# Side-chain swaps in a nanobody against an LprI family protein

The starting design is a 119-residue nanobody (VHH) modelled against a helical face of its target, a lysozyme inhibitor LprI family protein from Thiofilum.

Target sequence: MRILWGGLLWLTLSSYAGAANLNCTEIEKFSDDDSAIDLCLKQANDTLNRNYEQLQKRYKTSREKSTALLNMQIAWLALREAQCDLAGYNAQTKNSLMRTAQRCVVKMTLKRAHELREMP

Starting nanobody: EVQLVESGGGVVQPGGSLRLSCAASGSTSGVLIMAWYRQAPGKQRELVALITGSGYILSADSVKGRFTISRVNAKDTVYLQMNSLRPEDTALYYCYMLKIAGGELKSYWGQGTLVTVSS

Backbone model:
Amino acid sequence: MRILWGGLLWLTLSSYAGAANLNCTEIEKFSDDDSAIDLCLKQANDTLNRNYEQLQKRYKTSREKSTALLNMQIAWLALREAQCDLAGYNAQTKNSLMRTAQRCVVKMTLKRAHELREMP
Amino acid sequence: EVQLVESGGGVVQPGGSLRLSCAASGSTSGVLIMAWYRQAPGKQRELVALITGSGYILSADSVKGRFTISRVNAKDTVYLQMNSLRPEDTALYYCYMLKIAGGELKSYWGQGTLVTVSS
Repeated sequence: MRILWGGLLWLTLSSYAGAANLNCTEIEKFSDDDSAIDLCLKQANDTLNRNYEQLQKRYKTSREKSTALLNMQIAWLALREAQCDLAGYNAQTKNSLMRTAQRCVVKMTLKRAHELREMP
Repeated sequence: EVQLVESGGGVVQPGGSLRLSCAASGSTSGVLIMAWYRQAPGKQRELVALITGSGYILSADSVKGRFTISRVNAKDTVYLQMNSLRPEDTALYYCYMLKIAGGELKSYWGQGTLVTVSS
């Protein structure tokens, strides 16, 4: 039995290609698009998680390095929370506070995920 | 100025479930992180799971897939759903809050609630 309807396969690939067109490093270009913000929040946090988990695996045999890694992560998460609260309070309007804070989270998290990937 | 009160601890058989609650009283503005820590006898206190004000969750490897931290929208109650409990989960479980108050980072701890997993 042959599966010959490449149209369905193409639609699946187009869905992936459509998601690949969203550049979350440019989240400011999508400032009023809640769906784009939500997608980018998920992508940024997932990337952060993956890169953090690789460091956990790398350091799992050293109690000192594992403790330092966790302390580093907690400190950075606290910084992100505080910095993006400030960004939200500086929003142009009260109604845009949440979106501004969320875009701050996206930008900080993508930058941090890259930094984690570069750690020895 | 902040008090954290845990509840929901108890004795449970292996494979069982418990739900811990932590209620915060006092000022909850400026909260950055809420978390659960645990300490077994003779061991160092360890992070179980944390949740940030924006909803990001970090969990210890030993509890991933079994424990879930969550928060009510008012930021004054945090939960720990513990499933598939094991004897090694036996510990005193502490609620923790990290917040900014008066320009300073401040940490608050609850009194702890005991979880015992035994057959």

All structures and binding outcomes here are predictions, with no experiment behind them. Residues are numbered sequentially along each chain, not by an antibody scheme.

The nanobody sits mainly on its CDR2 loop. Leu50 and Thr52 together cover target Ile74, Leu77 and Glu81, and Ser54 hydrogen-bonds to that glutamate. Tyr56 lies against target Asn45, Leu48, Asn49 and Leu77, and Leu58 meets target Tyr52. In CDR1, Leu32 and Ile33 gather around target Ala78. From the framework, Leu47 touches target Leu70 and Lys64 forms a salt bridge with target Glu53. Each mutant is made from the template, meaning the best design so far, and is compared with it.

1. Swapping Gly53 to Arg, Gly55 to Ser and Ile100 to Ser is predicted to enhance affinity over the starting design. Gly53 only grazes target Glu81, whereas Arg53 makes a backbone hydrogen bond to it and a salt bridge with target Asp85. Positions 55 and 100 have no steady contact before or after. A positive charge beside two acidic residues is a plausible source of the gain, although the swaps are not tested separately. This mutant becomes the template.

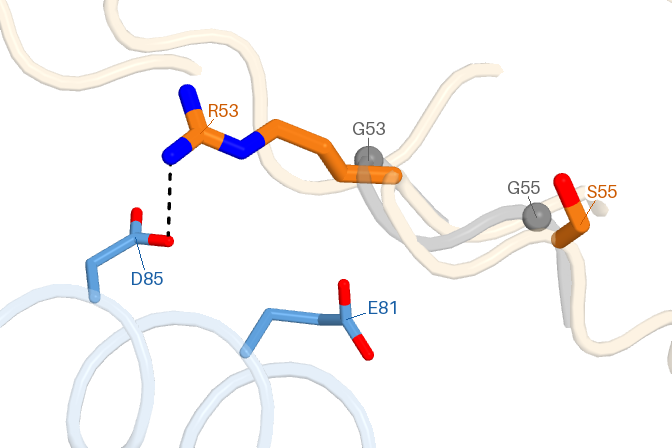
Gly53 to Arg and Gly55 to Ser with target Glu81 and Asp85, showing old side chains in gray, new ones in orange and target residues in blue. Only one of the repeated predictions is pictured each time, with dashes for its possible hydrogen bonds; the text follows the consensus of the predictions, so the two can differ.

2. Against the target, the Leu32 to Ile form is predicted to perform worse than the template. Leucine rests on target Glu81 and Ala82, while isoleucine keeps the first contact and trades the second for target Ala78. The two side chains are equal in size, so branching nearer the backbone probably fits this surface less well. Leu32 stays.

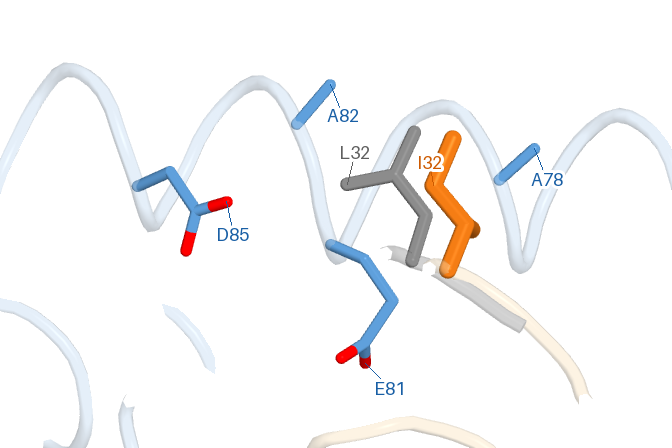
Leu32 to Ile beside target Ala78, Glu81, Ala82 and Asp85.

3. According to the prediction, Ser54 to His makes the binder far better at holding the target. Serine hydrogen-bonds to target Arg80 and Glu81. Histidine still bonds to the glutamate, lies against both it and target Val105, and adds a backbone hydrogen bond to target Asn45. Nearby, binder Thr52 gains a bond to target Arg80, and binder Tyr56 one to target Gln73. The imidazole ring seems to supply packing surface without giving up polar bonding. His54 is carried forward.

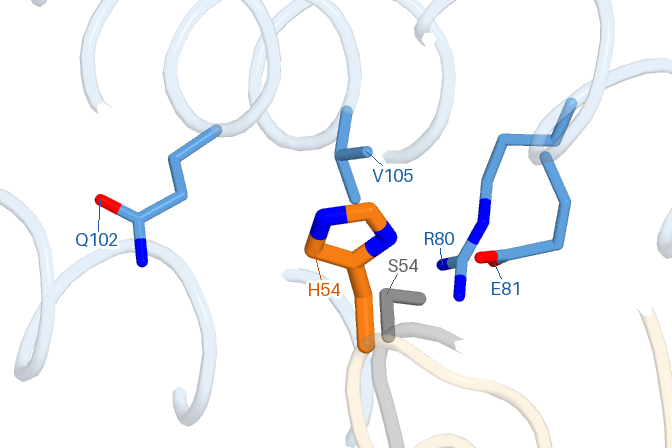
Ser54 to His among target Arg80, Glu81, Gln102 and Val105.

4. The mutant with Ile33 to Val, Thr52 to Asn and Arg53 to Tyr is likely to bind far less avidly than the template. Before the swaps, Ile33 touches target Ala78, Thr52 hydrogen-bonds to target Arg80 and Glu81, and Arg53 pairs with target Asp85. The mutant cannot be placed reliably on the target, so its contacts are unknown and no single swap can be blamed. None is kept.

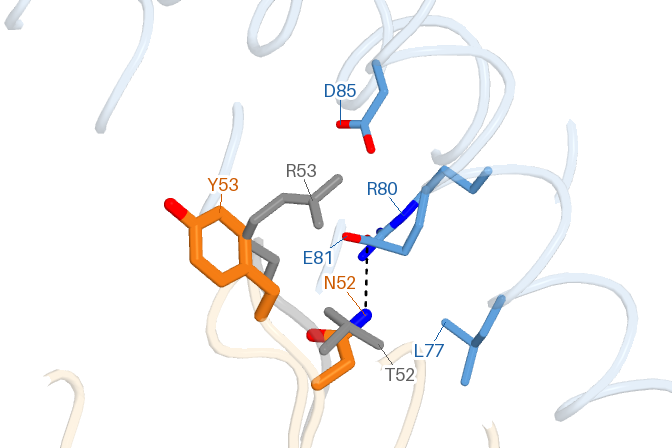
Thr52 to Asn and Arg53 to Tyr with target Leu77, Arg80, Glu81 and Asp85.

5. Leu50 to Ile together with Tyr56 to Ser is expected to weaken binding. Position 50 touches target Ile74 either way. At position 56, serine finds hydrogen bonds to target Asn45 and Arg80, but gives up the tyrosine's broad packing and its bonds to target Asn49 and Gln73. The missing ring is the likelier cause, and the template stands.

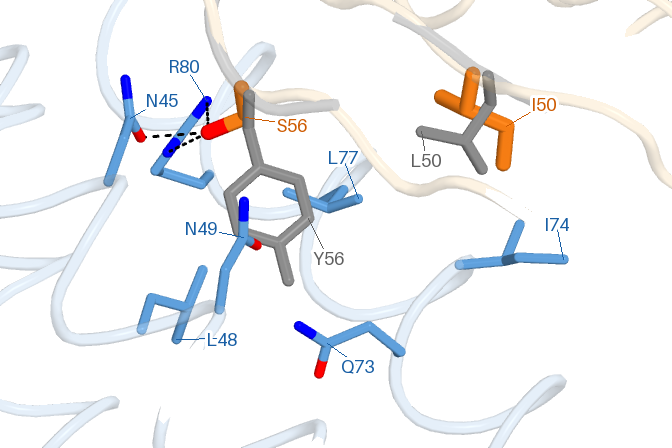
Tyr56 to Ser and Leu50 to Ile with target Asn45, Asn49, Ile74, Leu77 and Arg80.

6. With Gly30 to Arg and Ile33 to Met, the mutant is predicted to bind more tightly than the template. Gly30 has no lasting contact, but arginine forms a salt bridge with target Asp85 and both lies against and hydrogen-bonds to target Tyr89. The longer, flexible Met33 keeps target Ala78 and also reaches target Leu77. Elsewhere, binder Leu47 and Leu58 settle onto target Ile74, and binder Leu32 onto target Asp85. Either swap could account for the gain, and both enter the template.

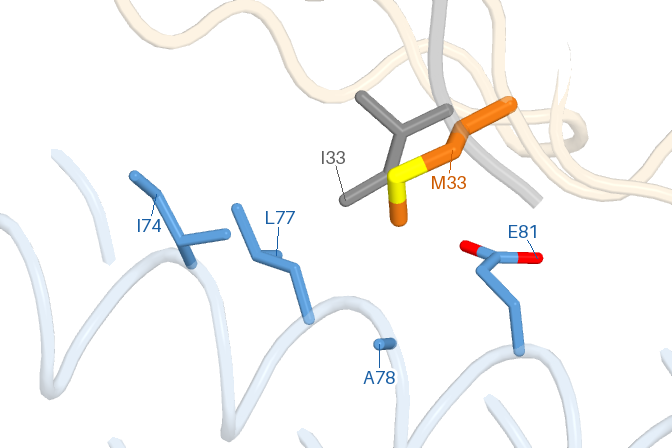
Ile33 to Met beside target Ile74, Leu77, Ala78 and Glu81.

7. Tyr56 to Val, compared with the template, is predicted to reduce affinity sharply. Valine still touches target Asn45 and Leu77, but loses the packing against target Leu48 and Asn49 and the hydrogen bonds to target Asn49 and Gln73. Binder Leu32, Leu58 and Ser100 each lose a contact too. This lone swap suggests that a small hydrophobic group cannot stand in for the tyrosine's reach and hydroxyl. Tyr56 is retained.

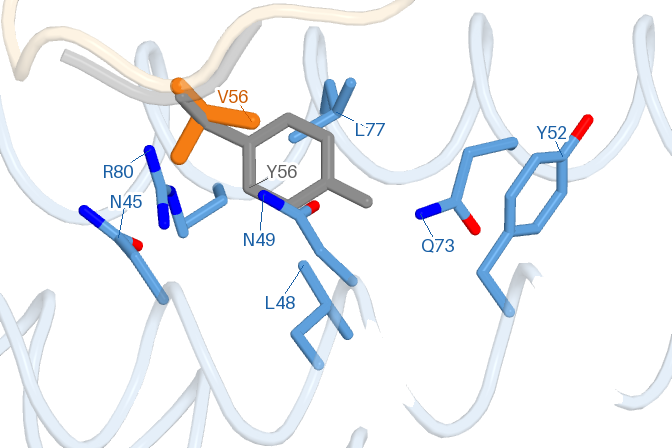
Tyr56 to Val among target Asn45, Leu48, Asn49, Gln73 and Leu77.

8. The form carrying Met33 to Lys and Tyr56 to Met is computed to perform far worse than the template. No dependable model of the complex emerges, so only the old contacts offer clues. Lysine would bring a charge to the nonpolar target Leu77 and Ala78, and methionine lacks the hydroxyl with which Tyr56 can hydrogen-bond. Both swaps are discarded.

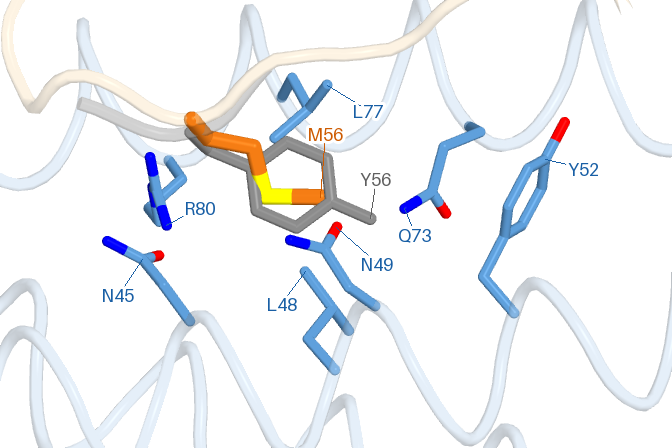
Tyr56 to Met with target Asn45, Leu48, Asn49, Gln73 and Leu77.

9. According to the prediction, Arg30 to Asn, Thr52 to Arg and Tyr56 to Glu make the binder much worse at holding the target. Its position on the target is again uncertain. The swaps remove a partner of target Asp85, put a long cation where threonine bonds to target Arg80, and replace a well-packed ring with a carboxylate. Any of these could be costly, and the template is unchanged.

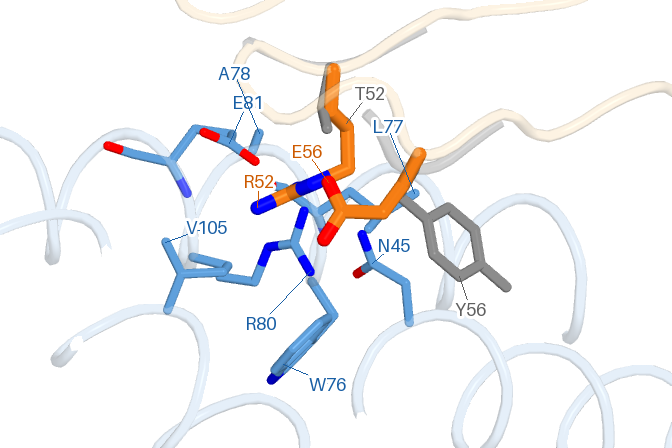
Tyr56 to Glu and Thr52 to Arg, laid onto the template's pose, with target Asn45, Leu77, Arg80 and Glu81.

10. The mutant with Arg53 to His and Leu58 to Trp is likely to bind much less avidly than the template. Leu58 nestles among target Tyr52, Leu70, Gln73, Ile74 and Leu77, whereas tryptophan touches only the tyrosine, perhaps because it is too bulky to fit. His53 offers target Asp85 a hydrogen bond in place of the salt bridge, and binder Arg30 loses its hold on target Asp85 and Tyr89. With losses in both loops, neither swap is kept.

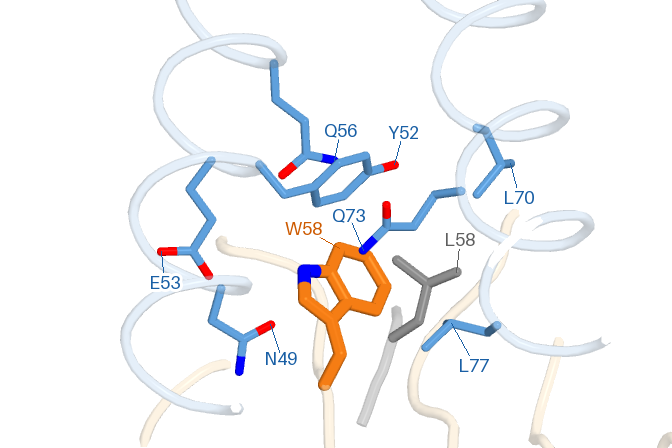
Leu58 to Trp near target Tyr52, Leu70, Gln73 and Leu77.

11. Combining Leu50 to Tyr, Thr52 to Asp and Arg53 to Gly is expected to weaken binding greatly. Tyr50 gains packing against target Leu77, and Asp52 forms a salt bridge with target Arg80. However, the aspartate also sits close to target Glu81, so repulsion may offset the attraction where neutral threonine bonds to both. Gly53 gives up the bridge to target Asp85, and binder Met33 loses its packing. The template remains.

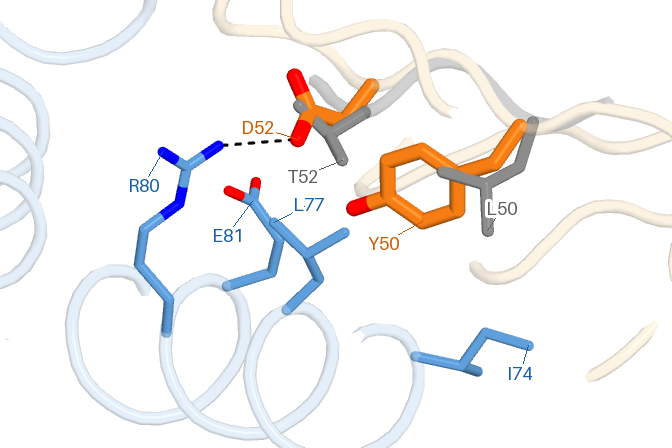
Thr52 to Asp and Leu50 to Tyr with target Ile74, Leu77, Arg80 and Glu81.

12. Set against the template, the mutant with Tyr56 to Trp and Leu58 to Ser is predicted to bind far more weakly. It yields no trustworthy arrangement from which to read new contacts. Tryptophan is aromatic but larger than tyrosine and without its hydroxyl, while serine is probably too small and polar for the patch that Leu58 covers around target Leu70 and Ile74. Both swaps are dropped.

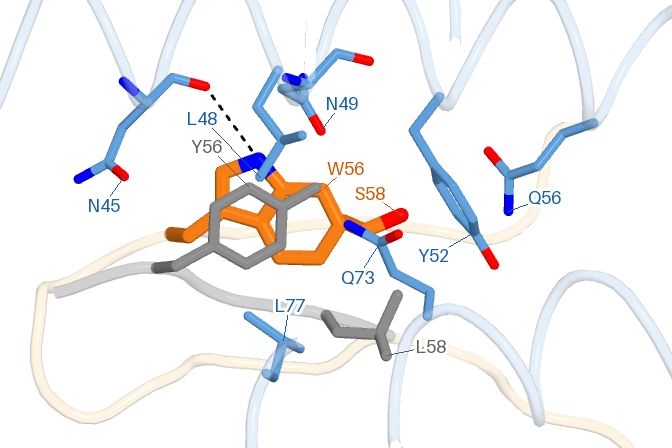
Tyr56 to Trp and Leu58 to Ser with target Asn49, Tyr52, Gln73 and Leu77.

13. Ser55 to Lys, Ile57 to Val and Leu105 to Met are together predicted to reduce affinity. Before and after, these positions only brush target Asn45, Asn49 and Ala82, respectively, so their own contacts do not explain the result. Binder Leu32 and Leu58 lose some packing, which may point to an indirect effect on loop shape. The template is kept.

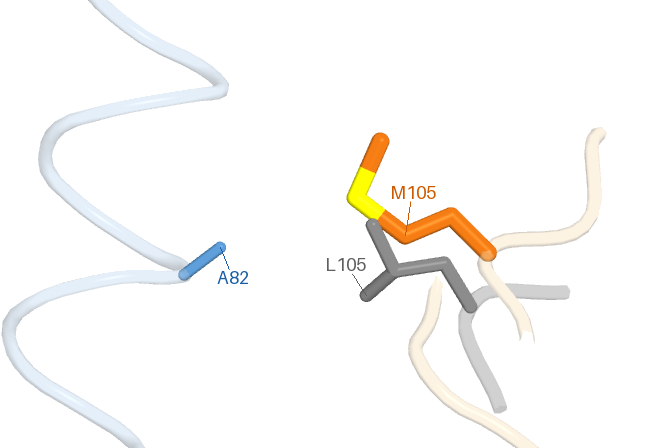
Leu105 to Met beside target Ala82.

14. The form with His54 to Ser, Ser55 to Gly and Ser100 to Ile is modelled to perform worse than the template. All three swaps restore starting residues. Ser54 bonds to target Arg80 but lacks the histidine's contacts with target Asn45, Glu81 and Val105. Ile100 merely rests against target Asp85, to which the template's Ser100 hydrogen-bonds. The decline agrees with the benefit of His54 in mutant 3, though the other swaps may contribute. None is adopted.

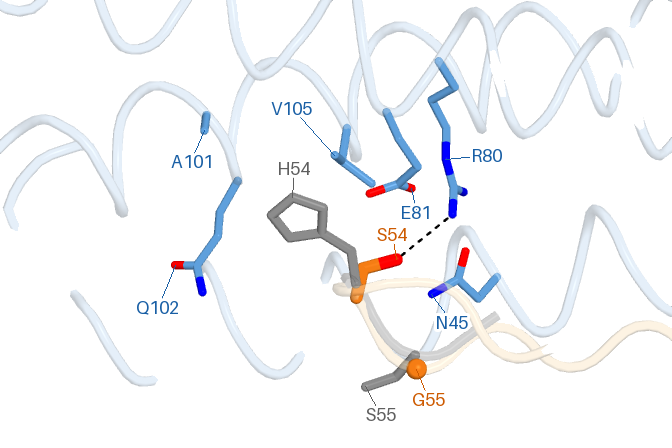
His54 to Ser and Ser55 to Gly with target Asn45, Arg80, Glu81 and Val105.

15. According to the prediction, Met33 to Leu and Arg53 to Ser make the binder about as good at holding the target as before. Leu33 only skims target Ala78, and Ser53 exchanges the salt bridge with target Asp85 for a hydrogen bond to target Glu81. Neither the methionine's packing nor the arginine's charge therefore looks essential here, the latter perhaps because binder Arg30 also pairs with that aspartate. With no gain, the template stays.

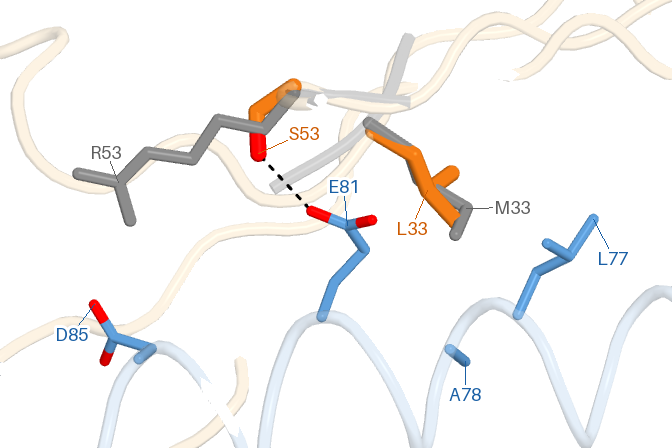
Met33 to Leu and Arg53 to Ser with target Leu77, Ala78, Glu81 and Asp85.

16. The Leu32 to Phe mutant is likely to bind about as well as the template. Phenylalanine keeps target Glu81 and Ala82 but leaves target Asp85. Binder Arg53 gains bonds to the glutamate as binder Thr52 loses contact with it, and these shifts may cancel. Taken with mutant 2, this suggests that the site accepts extra bulk more readily than branching near the backbone. Leu32 is retained.

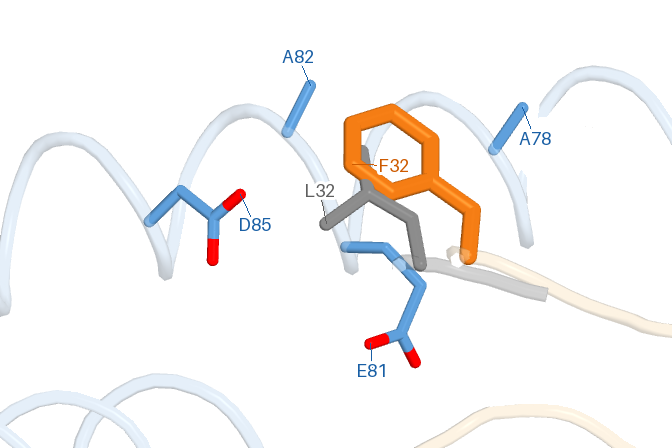
Leu32 to Phe beside target Ala78, Glu81, Ala82 and Asp85.

17. His54 to Thr with Leu58 to His is expected to weaken binding severely. Threonine still hydrogen-bonds to target Glu81 but does not engage target Val105 or Asn45. His58 keeps only target Tyr52 from the leucine's largely hydrophobic surroundings. Both positions lose packing, which probably underlies the drop, although their shares cannot be separated. The mutant is set aside.

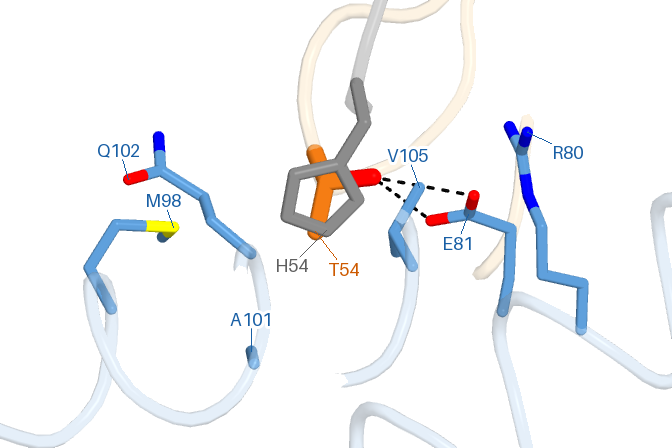
His54 to Thr among target Arg80, Glu81, Gln102 and Val105.

18. With Arg53 to Ile, Ser55 to Thr and Leu105 to Trp, the mutant is predicted to bind more weakly than the template. Trp105 lies against target Ala78 and Ala82, where leucine hardly makes contact, and position 55 remains peripheral. But Ile53 cannot form the salt bridge with target Asp85, binder Arg30 lets go of target Tyr89, and binder Leu32 leaves target Glu81. The added surface apparently fails to repay these losses, and the swaps are not kept.

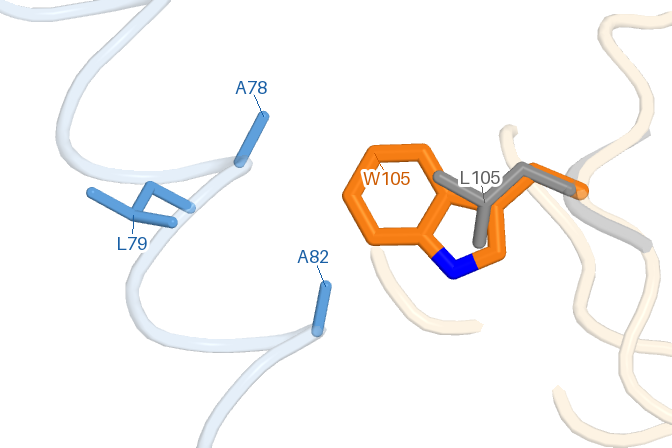
Leu105 to Trp beside target Ala78, Leu79 and Ala82.

The best design overall is mutant 6, which carries Gly30 to Arg, Ile33 to Met, Gly53 to Arg, Ser54 to His, Gly55 to Ser and Ile100 to Ser. It is predicted to bind far better than the starting design, and its interface is modelled with confidence.

Final nanobody: EVQLVESGGGVVQPGGSLRLSCAASGSTSRVLMMAWYRQAPGKQRELVALITRHSYILSADSVKGRFTISRVNAKDTVYLQMNSLRPEDTALYYCYMLKSAGGELKSYWGQGTLVTVSS

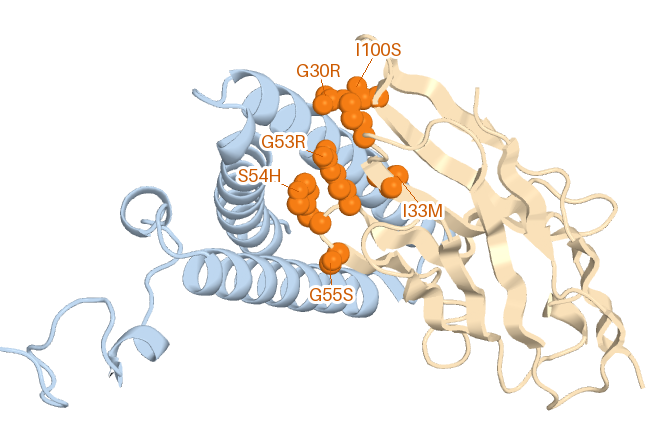
The whole final complex, with the target in pale blue, the binder in pale orange and the side chains that differ from the start as orange spheres.

Against this target, the predictions favor an interface built on binder positions 54 and 56, where single swaps have large effects. Histidine at 54 combines a hydrogen bond to target Glu81 with packing against target Val105. Tyrosine at 56 covers target Leu48 and Leu77 while bonding to target Asn49 and Gln73. Combined swaps suggest, less directly, a small neutral hydrogen-bonding residue at 52, where threonine serves both target Arg80 and Glu81, and a medium aliphatic one at 58, where leucine fits the patch around target Leu70 and Ile74.

Around this core, the predictions favor positive charge near target Asp85, with binder Arg30 also reaching target Tyr89, and nonpolar side chains at binder positions 32 and 33. There is some latitude here: phenylalanine is tolerated at 32, as is leucine at 33 paired with serine at 53. Framework Leu47 and Lys64 also touch the target, but their importance is untested.

The predictions argue against isoleucine at binder position 32, a smaller residue at 54 and every replacement tried for Tyr56. Charge at 33 or 52, and bulky or polar residues at 58, appear only in combinations predicted to bind far worse. New contacts seem to help most when the existing packing and hydrogen bonds survive alongside them.